# Tuning an antibody against an AraC-family regulator

The target is an AraC-family transcriptional regulator from Granulicella, possibly just one domain of it.

Target sequence: MRFKDLLGQTPLEYVTEWRMQKAMQLLEQRDKKLADVARSVGYESDAAFSKAFKRVVGASPREYLKRGVGDCDQSL

The site spans helical stretches around target Leu12–Met24, Lys51–Val57 and Glu63–Tyr64, plus adjoining loops. The binder is an antibody Fv.

Starting design: VH: QVQLVQSGAEVAKPGTSVKLSCKASGYLGILARFQWVKQRPGQGLEWIGTILLNSGFTGYAQKFQGKATLTADKSSKTVYMHLSSLASEDSAVYYCARLKLTDYGETEYWGQGTSVTVSS VL: DIVMTQSHLSMSTSLGDPVSITCKASQDVDDDVAWYQQKPGQSPRRLIYSASTRDIGVPDRFTGSGAGTDFTFTISSVQAEDLAVYYCQQTDSLPKTFGGGTKLEIK

The predicted pose of the binder on its target:
């Protein structure tokens, strides 16, 4: 029985989405820098992190933060 | 396996509003990113906005600020788009789409589209 | 908003021939470009993302290239089922704007 059959996701799909969820949570914390967030979720470079975040979340980390900062309703 | 089923065609009068739905089936994973796209008859594709079903994060094209509102219901695995103050230029087919990640790469699933006709 | 320009509204080709469709961004979008196919009466289908990466299940005759502002989508050997409109889309920044589309006609 494969991991996908138990959870409805493949292992890589699950890890990628988990990393981005954690990144969103960390970005909402005060005093967190982009580089620190990237490292915390397993990315060696800010560029690789930002690209993956944009692809999966649908907005760059900066765009995500601006919406959170300019909106009193924080999604995380 | 994820499938997207969009709500049925809408005929509405100018100045009214409609709420379109896009229901997913199967396991959506952690983030469940959706997007909405507009296509007027004989025209190209226009990006409206994106929504993360589980967190409620939204992003919109400026052209659709105030026109479209994206919401989500986790329990029914459904995302919604509310279109307000309908005018003839809102007559279009509206698509929803979802990102799917796999071990072999990624793909997108698209709903069948919902036709909205605004008639006087 | 970033404007994506597809200079050709339509193109005609013969079965088995290569065809290339171009797209120009109004500013540097790195490699954050996708290509979509829409067959008559159907929903759009993404074929390429990140300028050159194929979506799962997309045949290898479909390729993409480019970075910065100039992007190319190529079908190496056109098949009958490739009759469609093809759109580029930048995914570098919101809003994720589409090009105007290029209709591929098969002689």
């Amino acid at each position: 029985m494969r991991f996908k059959d138990l959870l409805g996701q493949t292992p890589l799909e699950y890890v990628t989405e988990w990393r981005m969820q954690k990144a969103m949570q960390l970005l909402e914390q005060r005093d967190k820098k982009l580089a620190d967030v990237a490292r915390s979720v397993g990315y060696e470079s800010d560029a690789a992190f930002s690209k993956a975040f944009k692809r999966v979340v649908g907005a760059s980390p900066r765009e995500y933060l601006k919406r959170g900062v300019g909106d009193c309703d924080q999604s995380l | 396996q994820v499938q997207l089923v969009q709500s049925g065609a809408e005929v509405a009068k100018p100045g009214t509003s409609v709420k379109l739905s896009c229901k997913a089936s199967g396991y959506l994973g952690i983030l469940a990113r959706f997007q909405w796209v507009k296509q007027r008859p004989g025209q190209g594709l226009e990006w409206i906005g994106t929504i993360l079903l589980n967190s409620g994060f939204t992003g919109y094209a400026q052209k659709f600020q105030g026109k479209a509102t994206l919401t989500a219901d986790k329990s029914s695995k459904t995302v919604y788009m509310h279109l307000s103050s309908l005018a003839s230029e809102d007559s279009a087919v509206y698509y929803c789409a979802r990102l799917k990640l796999t071990d072999y790469g990624e793909t997108e699933y698209w709903g069948q589209g919902t036709s909205v006709t605004v008639s006087s | 908003d970033i404007v994506m320009t597809q200079s050709h509204l339509s193109m005609s080709t013969s079965l088995g021939d290569p065809v290339s469709i171009t797209c120009k961004a109004s500013q540097d979008v790195d490699d954050d470009v996708a290509w979509y196919q829409q067959k008559p009466g159907q929903s759009p289908r993404r074929l390429i993302y990140s300028a050159s990466t194929r979506d799962i299940g997309v045949p290898d005759r479909f390729t993409g290239s480019g970075a910065g502002t100039d992007f190319t989508f190529t079908i190496s050997s056109v098949q009958a089922e490739d009759l469609a409109v093809y759109y580029c889309q930048q995914t570098d920044s919101l809003p994720k704007t589409f090009g105007g589309g290029t209709k591929l006609e098969i002689k």

Nothing here is measured: all structures and binding changes are a model's predictions. Numbering runs sequentially along each chain. Binder residues are marked heavy or light; all others belong to the target. Each trial modifies the parent, the best design so far, and substitutions made together cannot be credited individually.

## Trial 1: heavy Leu28→Met, Arg33→Lys, Lys100→Arg

What do conservative substitutions in CDR-H1 and CDR-H3 do?

Result: Computed binding goes down, and the parent stays. Heavy Arg100 gains a salt bridge to target Glu13, but heavy Lys33 loses arginine's packing against Val57 and Gly58. Heavy Met28 makes no lasting contact, and heavy Asp103 releases Thr10.

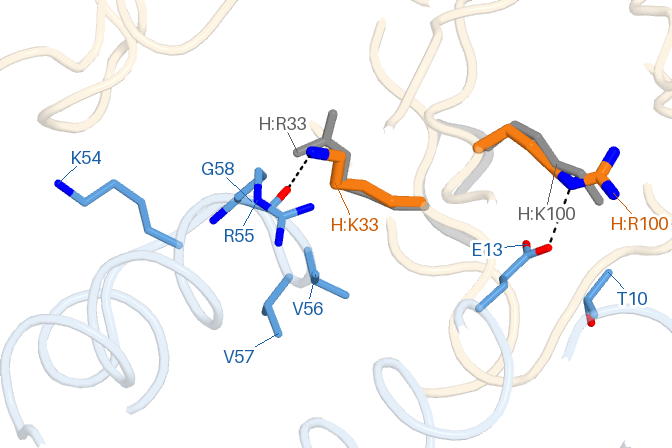
Heavy Arg33→Lys and Lys100→Arg near target Glu13 and Arg55–Gly58, with old side chains gray, new ones orange and target residues blue. Here and below, any dashes link polar atoms that lie close in one sampled model; the discussion ignores those that don't recur across predictions.

## Trial 2: heavy Asp103→Phe, light Leu94→Phe

How does phenylalanine fare in both CDR3 loops?

Result: The modelled interaction barely changes, so neither substitution is kept. Heavy Phe103 trades a hydrogen bond to target Thr10 for added packing on Leu12. Light Phe94 extends to Gly58 and Ala59, but packing lost elsewhere may offset this.

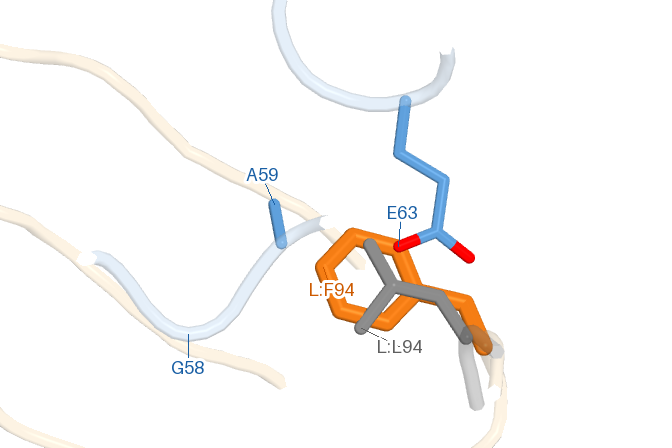
Light Leu94→Phe beside target Gly58, Ala59 and Glu63.

## Trial 3: heavy Leu31→Ile, Leu99→Lys, Leu101→Ile

What happens when three leucines in CDR-H1 and CDR-H3 change?

Result: The modelled interaction gets stronger, making this the parent. Heavy Ile31 adds packing on target Val56 and a backbone hydrogen bond to Glu17. Heavy Lys99 swaps Val56 packing for a hydrogen bond to Arg55's backbone, and heavy Ile101 shifts from Thr16 to Arg55.

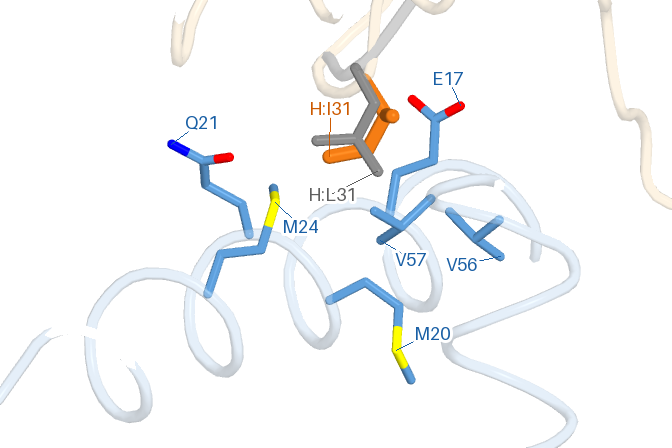
Heavy Leu31→Ile among target Glu17, Gln21 and Val56.

## Trial 4: heavy Phe57→Leu, Thr58→Ala, light Ser93→Asn

What follows from smaller CDR-H2 side chains and a polar CDR-L3 swap?

Result: Computed binding goes down sharply; the parent stands. Heavy Leu57 retains target Tyr64 but loses Ala59 and Arg67, suggesting this surface needs a broad ring. Heavy Ala58 loses a faint Arg67 contact, while light Asn93, like serine, only grazes Glu63.

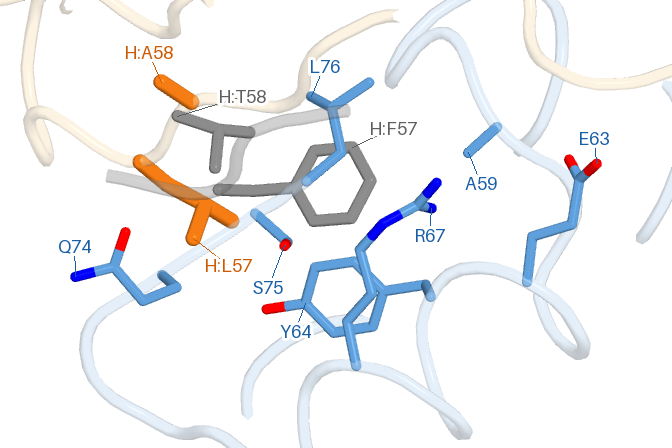
Heavy Phe57→Leu and Thr58→Ala near target Ala59, Tyr64 and Arg67.

## Trial 5: heavy Ile30→Leu, Lys99→Leu, Thr107→Arg

How do these CDR-H1 and CDR-H3 substitutions compare?

Result: Computed binding holds level, and the parent remains. Heavy Leu30 keeps target Tyr14, Glu17 and Trp18 but drops Gln21. Heavy Leu99 forfeits the Arg55 hydrogen bond, which therefore seems dispensable. Heavy 107 has no steady contact either way.

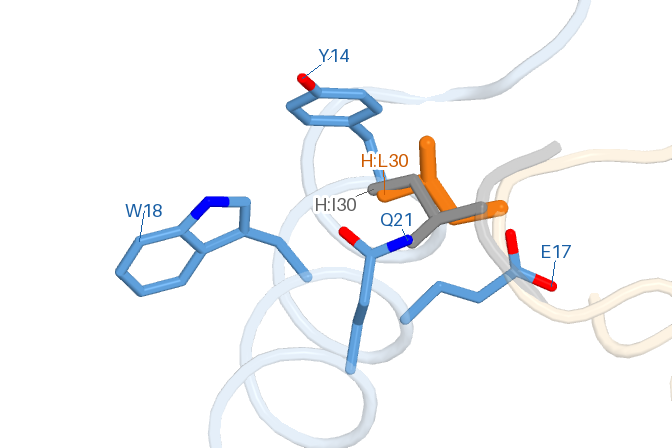
Heavy Ile30→Leu against target Tyr14, Glu17, Trp18 and Gln21.

## Trial 6: heavy Gly56→Pro, light Ser93→Gly

Does stiffening CDR-H2 while loosening CDR-L3 matter?

Result: The modelled interaction stays about the same, as does the choice of parent. Both positions are peripheral: heavy Pro56 newly brushes target Glu28 and Arg67, and light 93 still skims Glu63.

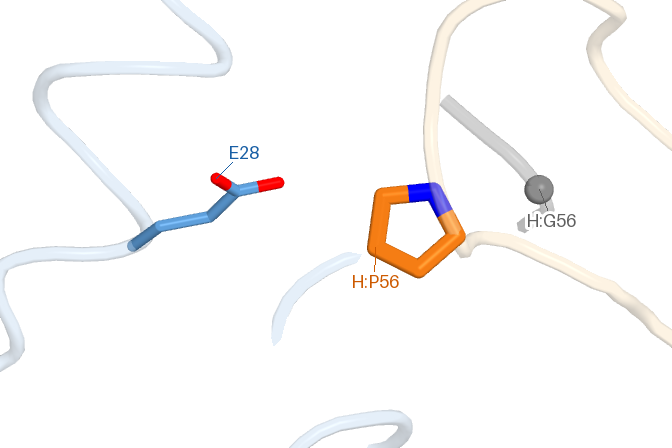
Heavy Gly56→Pro near target Glu28.

## Trial 7: heavy Arg33→Pro, Phe34→Ile

What comes of two neighbouring substitutions in CDR-H1?

Result: Computed binding goes up, and both carry forward. Heavy Pro33 surrenders arginine's hydrogen bond to target Arg55 and most of its packing; heavy 34 still makes no steady contact. However, heavy Ile31 moves from Val56 onto Met20 and Met24, so a reshaped loop may fit this hydrophobic patch better.

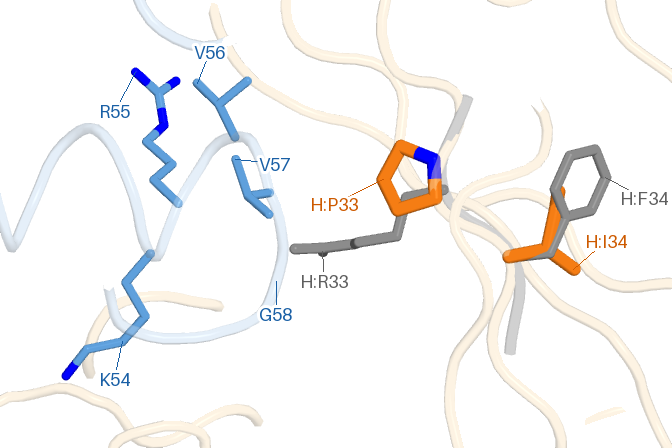
Heavy Arg33→Pro and Phe34→Ile near target Arg55–Gly58.

## Trial 8: heavy Thr58→Asp, Asp103→Glu, light Asp32→Arg

How does rearranging charges in CDR-H2, CDR-H3 and CDR-L1 play out?

Result: The modelled interaction gets much weaker, leaving the parent in place. Light Arg32 replaces salt bridges to target Lys51 and Lys54 with likely repulsion from Lys54. The longer heavy Glu103 loses hydrogen bonds to Thr10, Leu12 and Glu13. Heavy Asp58's new salt bridge to Arg67 apparently cannot compensate.

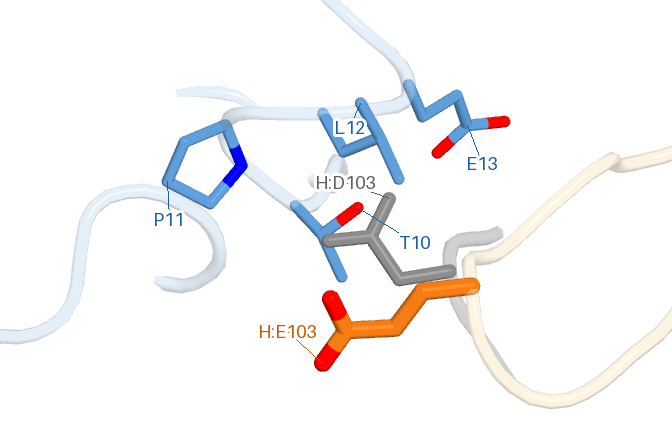
Heavy Asp103→Glu beside target Thr10–Glu13.

## Trial 9: heavy Tyr27→Trp, Pro33→Lys, Asp103→Thr

What do these substitutions in CDR-H1 and CDR-H3 bring?

Result: Computed binding goes far down, and none is kept. Heavy Trp27 leaves target Leu7–Gln9 for Tyr14, and heavy Thr103 loses aspartate's hydrogen bonds. Heavy Lys33 bonds to Val56's backbone, but heavy Ile31 slips off both methionines.

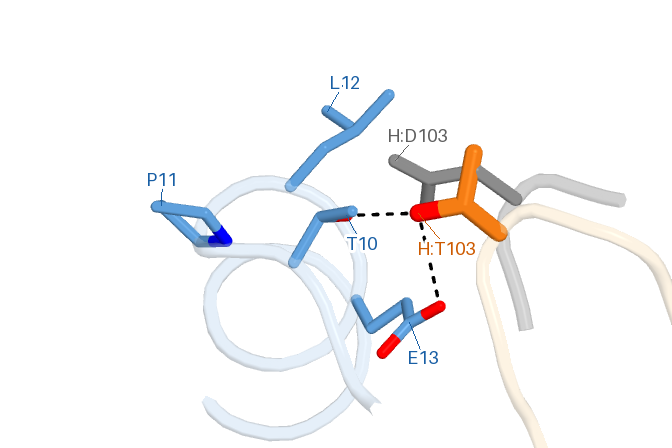
Heavy Asp103→Thr beside target Thr10–Glu13.

## Trial 10: heavy Ile31→Leu, light Asp92→Tyr, Leu94→Ser

What if a CDR-H1 isomer swap accompanies two CDR-L3 substitutions?

Result: The modelled interaction gets markedly weaker; the parent holds. Heavy Leu31 abandons target Met20, Met24 and Val57 for Gln21. Uncharged light Tyr92 loses the Lys54 salt bridge, and light Ser94 exchanges packing on Ala59 and Glu63 for another Glu63 hydrogen bond.

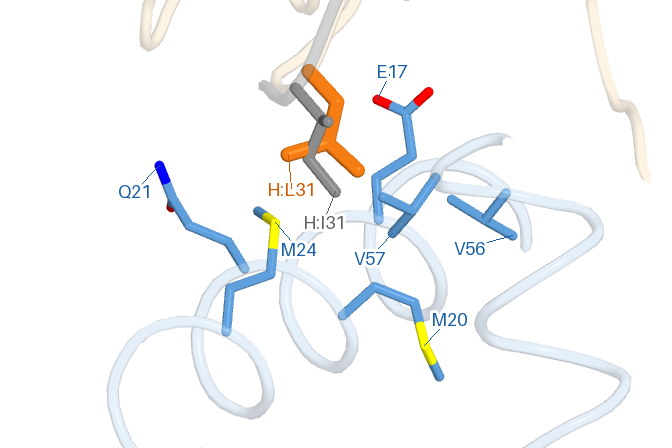
Heavy Ile31→Leu among target Met20, Gln21, Met24 and Val57.

## Trial 11: heavy Ala32→Ile, Phe57→Trp, Thr107→Arg

How does added bulk in each heavy CDR fare?

Result: Computed binding goes up, giving a new parent. Heavy Trp57 keeps target Tyr64, trades Arg67 for Ala59 and hydrogen-bonds to Tyr64's backbone, which phenylalanine's ring cannot do. Heavy 32 and 107 still lack steady contacts, though heavy Ile31 and Pro33 gain packing on Val56 and Val57, respectively.

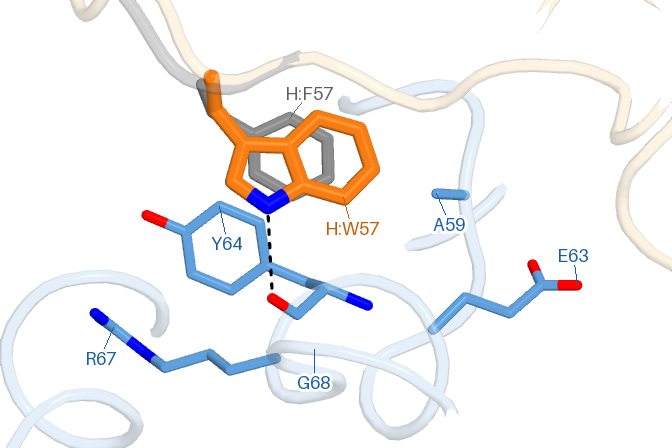
Heavy Phe57→Trp beside target Ala59, Tyr64 and Arg67.

## Trial 12: heavy Lys99→Leu, light Asp92→His, Leu94→Trp

What do two CDR-L3 rings and a CDR-H3 leucine do?

Result: Computed binding goes down steeply, so the parent continues. Light His92 loses the salt bridge to target Lys54, and heavy Leu99 the Arg55 hydrogen bond, while light Trp94 adds Ala59 packing. Each lost bond is tolerated in another trial, so contacts only partly explain this drop.

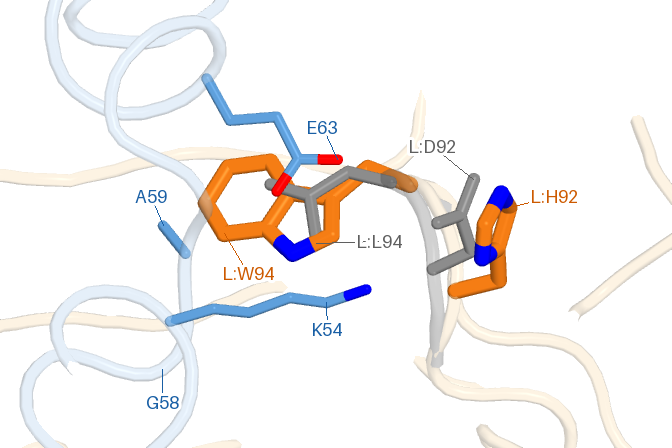
Light Leu94→Trp and Asp92→His near target Lys54, Ala59 and Glu63.

## Trial 13: heavy Leu52→Met, Gly105→Gln, light Ser93→Arg

What about longer side chains in CDR-H2, CDR-H3 and CDR-L3?

Result: The modelled interaction gets weaker, and the parent is retained. Heavy Met52 still packs against target Val57, while heavy 105 and light 93 still graze Arg55 and Glu63. The contacts leave the decline unexplained.

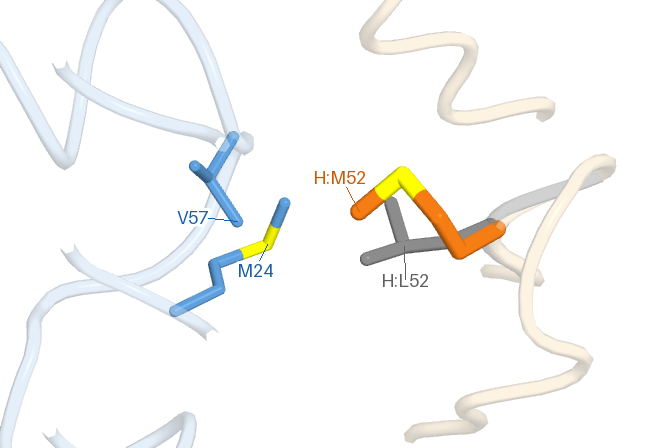
Heavy Leu52→Met near target Met24 and Val57, with the old binder laid onto the new pose.

## Trial 14: heavy Ile31→Leu, Leu52→Phe, Tyr104→Phe

How do hydrophobic swaps across the heavy CDRs turn out?

Result: Computed binding goes down substantially, so all are discarded. Heavy Leu31 loses target Val56 and Val57, and heavy Pro33 also releases Val57, suggesting a poorer fit despite heavy Phe52 reaching Met24. Heavy Phe104 loses a marginal Thr10 contact.

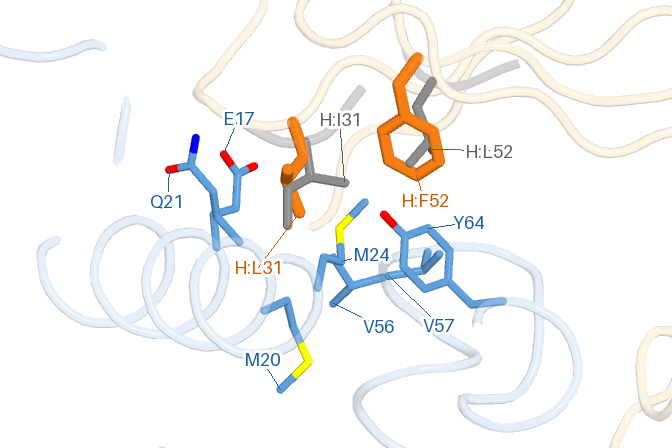
Heavy Ile31→Leu and Leu52→Phe around target Met24, Val56 and Val57.

## Trial 15: heavy Pro33→Ile, light Thr91→Arg

What does a CDR-H1 isoleucine do alongside a CDR-L3 arginine?

Result: The modelled interaction gets weaker, and the parent stays. Heavy Ile33 preserves packing on target Val57, but heavy Ile31 and Leu52 lose theirs, perhaps because proline shaped the loop. Light Arg91, like threonine, only brushes Lys54.

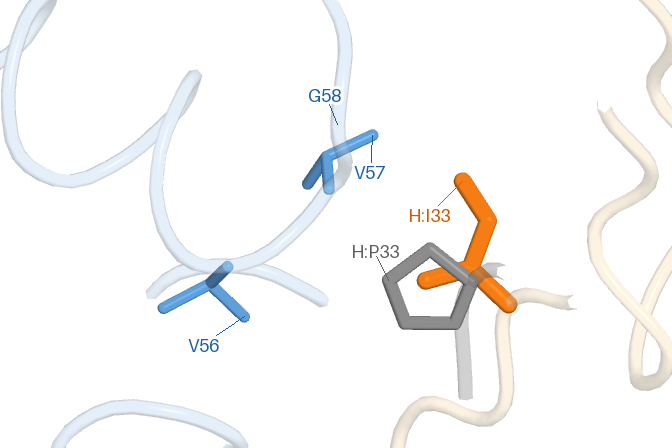
Heavy Pro33→Ile beside target Val56–Gly58.

## Trial 16: heavy Ile30→Thr, light Asp31→Gly, Asp32→His

How does altering both CDR1 loops affect the complex?

Result: Down goes computed binding, and the parent remains. Light Gly31 and His32 give up salt bridges to target Lys51 and Lys54. Heavy Thr30 replaces packing on Glu17 and Trp18 with hydrogen bonds to Glu17 and Gln21, apparently too little in return.

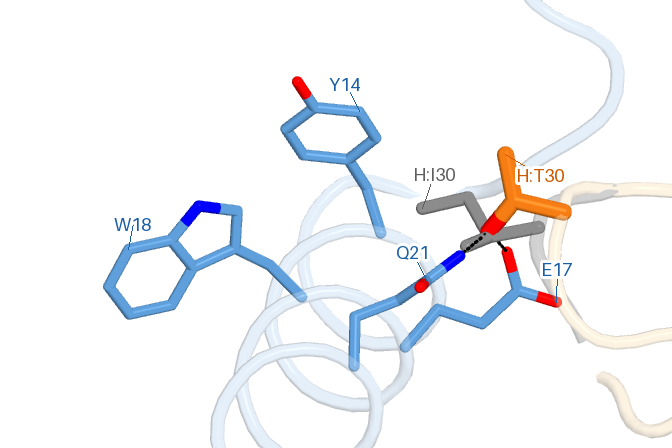
Heavy Ile30→Thr near target Glu17, Trp18 and Gln21.

## Trial 17: heavy Thr102→Arg, light Asp31→Glu, Asp92→Ser

What does a CDR-H3 arginine bring with two light-chain aspartates replaced?

Result: Computed binding is essentially unchanged, so the parent stands. Heavy Arg102 turns a faint contact with target Glu13 into a salt bridge. This may balance the bridges lost to Lys51 and Lys54, although light Asp32 keeps its link to Lys54.

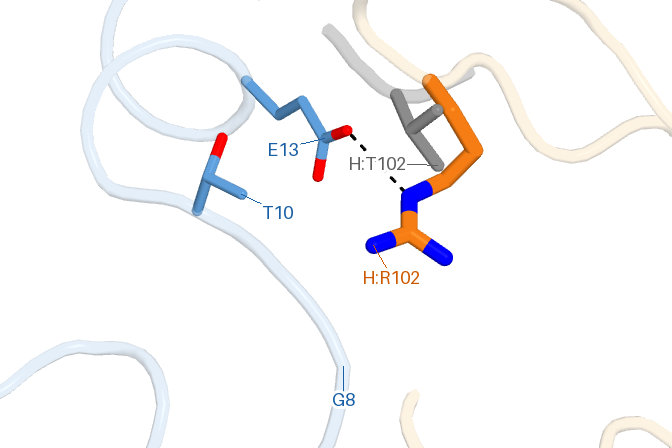
Heavy Thr102→Arg near target Thr10 and Glu13.

## What this target wants

The best design comes from trial 11 and includes the substitutions from trials 3 and 7. Its modelled interaction is much stronger than the starting design's, with a confidently predicted interface.

Final design: VH: QVQLVQSGAEVAKPGTSVKLSCKASGYLGIIIPIQWVKQRPGQGLEWIGTILLNSGWTGYAQKFQGKATLTADKSSKTVYMHLSSLASEDSAVYYCARKKITDYGEREYWGQGTSVTVSS VL: DIVMTQSHLSMSTSLGDPVSITCKASQDVDDDVAWYQQKPGQSPRRLIYSASTRDIGVPDRFTGSGAGTDFTFTISSVQAEDLAVYYCQQTDSLPKTFGGGTKLEIK

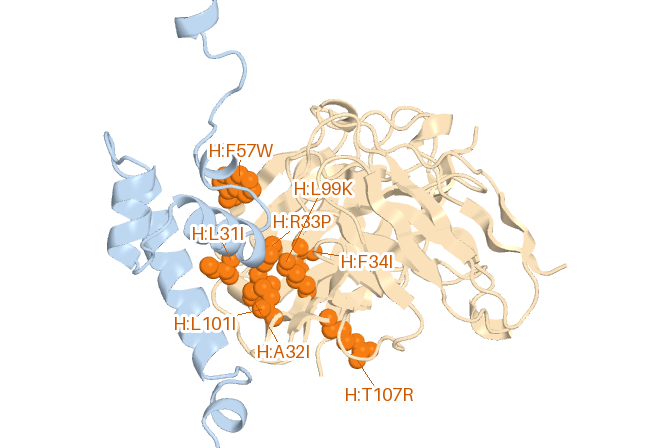
The final complex, with the target pale blue, the binder pale orange and side chains differing from the start as orange spheres.

The predictions favor a hydrophobic centre: heavy Ile31 covers target Met20, Met24, Val56 and Val57, supported by heavy Pro33, Leu52 and Ile101. Nearby, they favor a large aromatic at heavy 57 against Tyr64 and a branched hydrophobe at heavy 30 against Trp18.

Around this centre, they favor acids facing the target's basic helix: light Asp31, Asp32 and Asp92 at Lys51 and Lys54, and heavy Glu106, never varied, at Arg55. Heavy Asp103 suits Thr10, though phenylalanine is tolerated in one combination.

The predictions argue against positive charge at light 32, a return to leucine at heavy 31, a smaller side chain at heavy 57, and glutamate or threonine at heavy 103, although each appears only alongside other substitutions.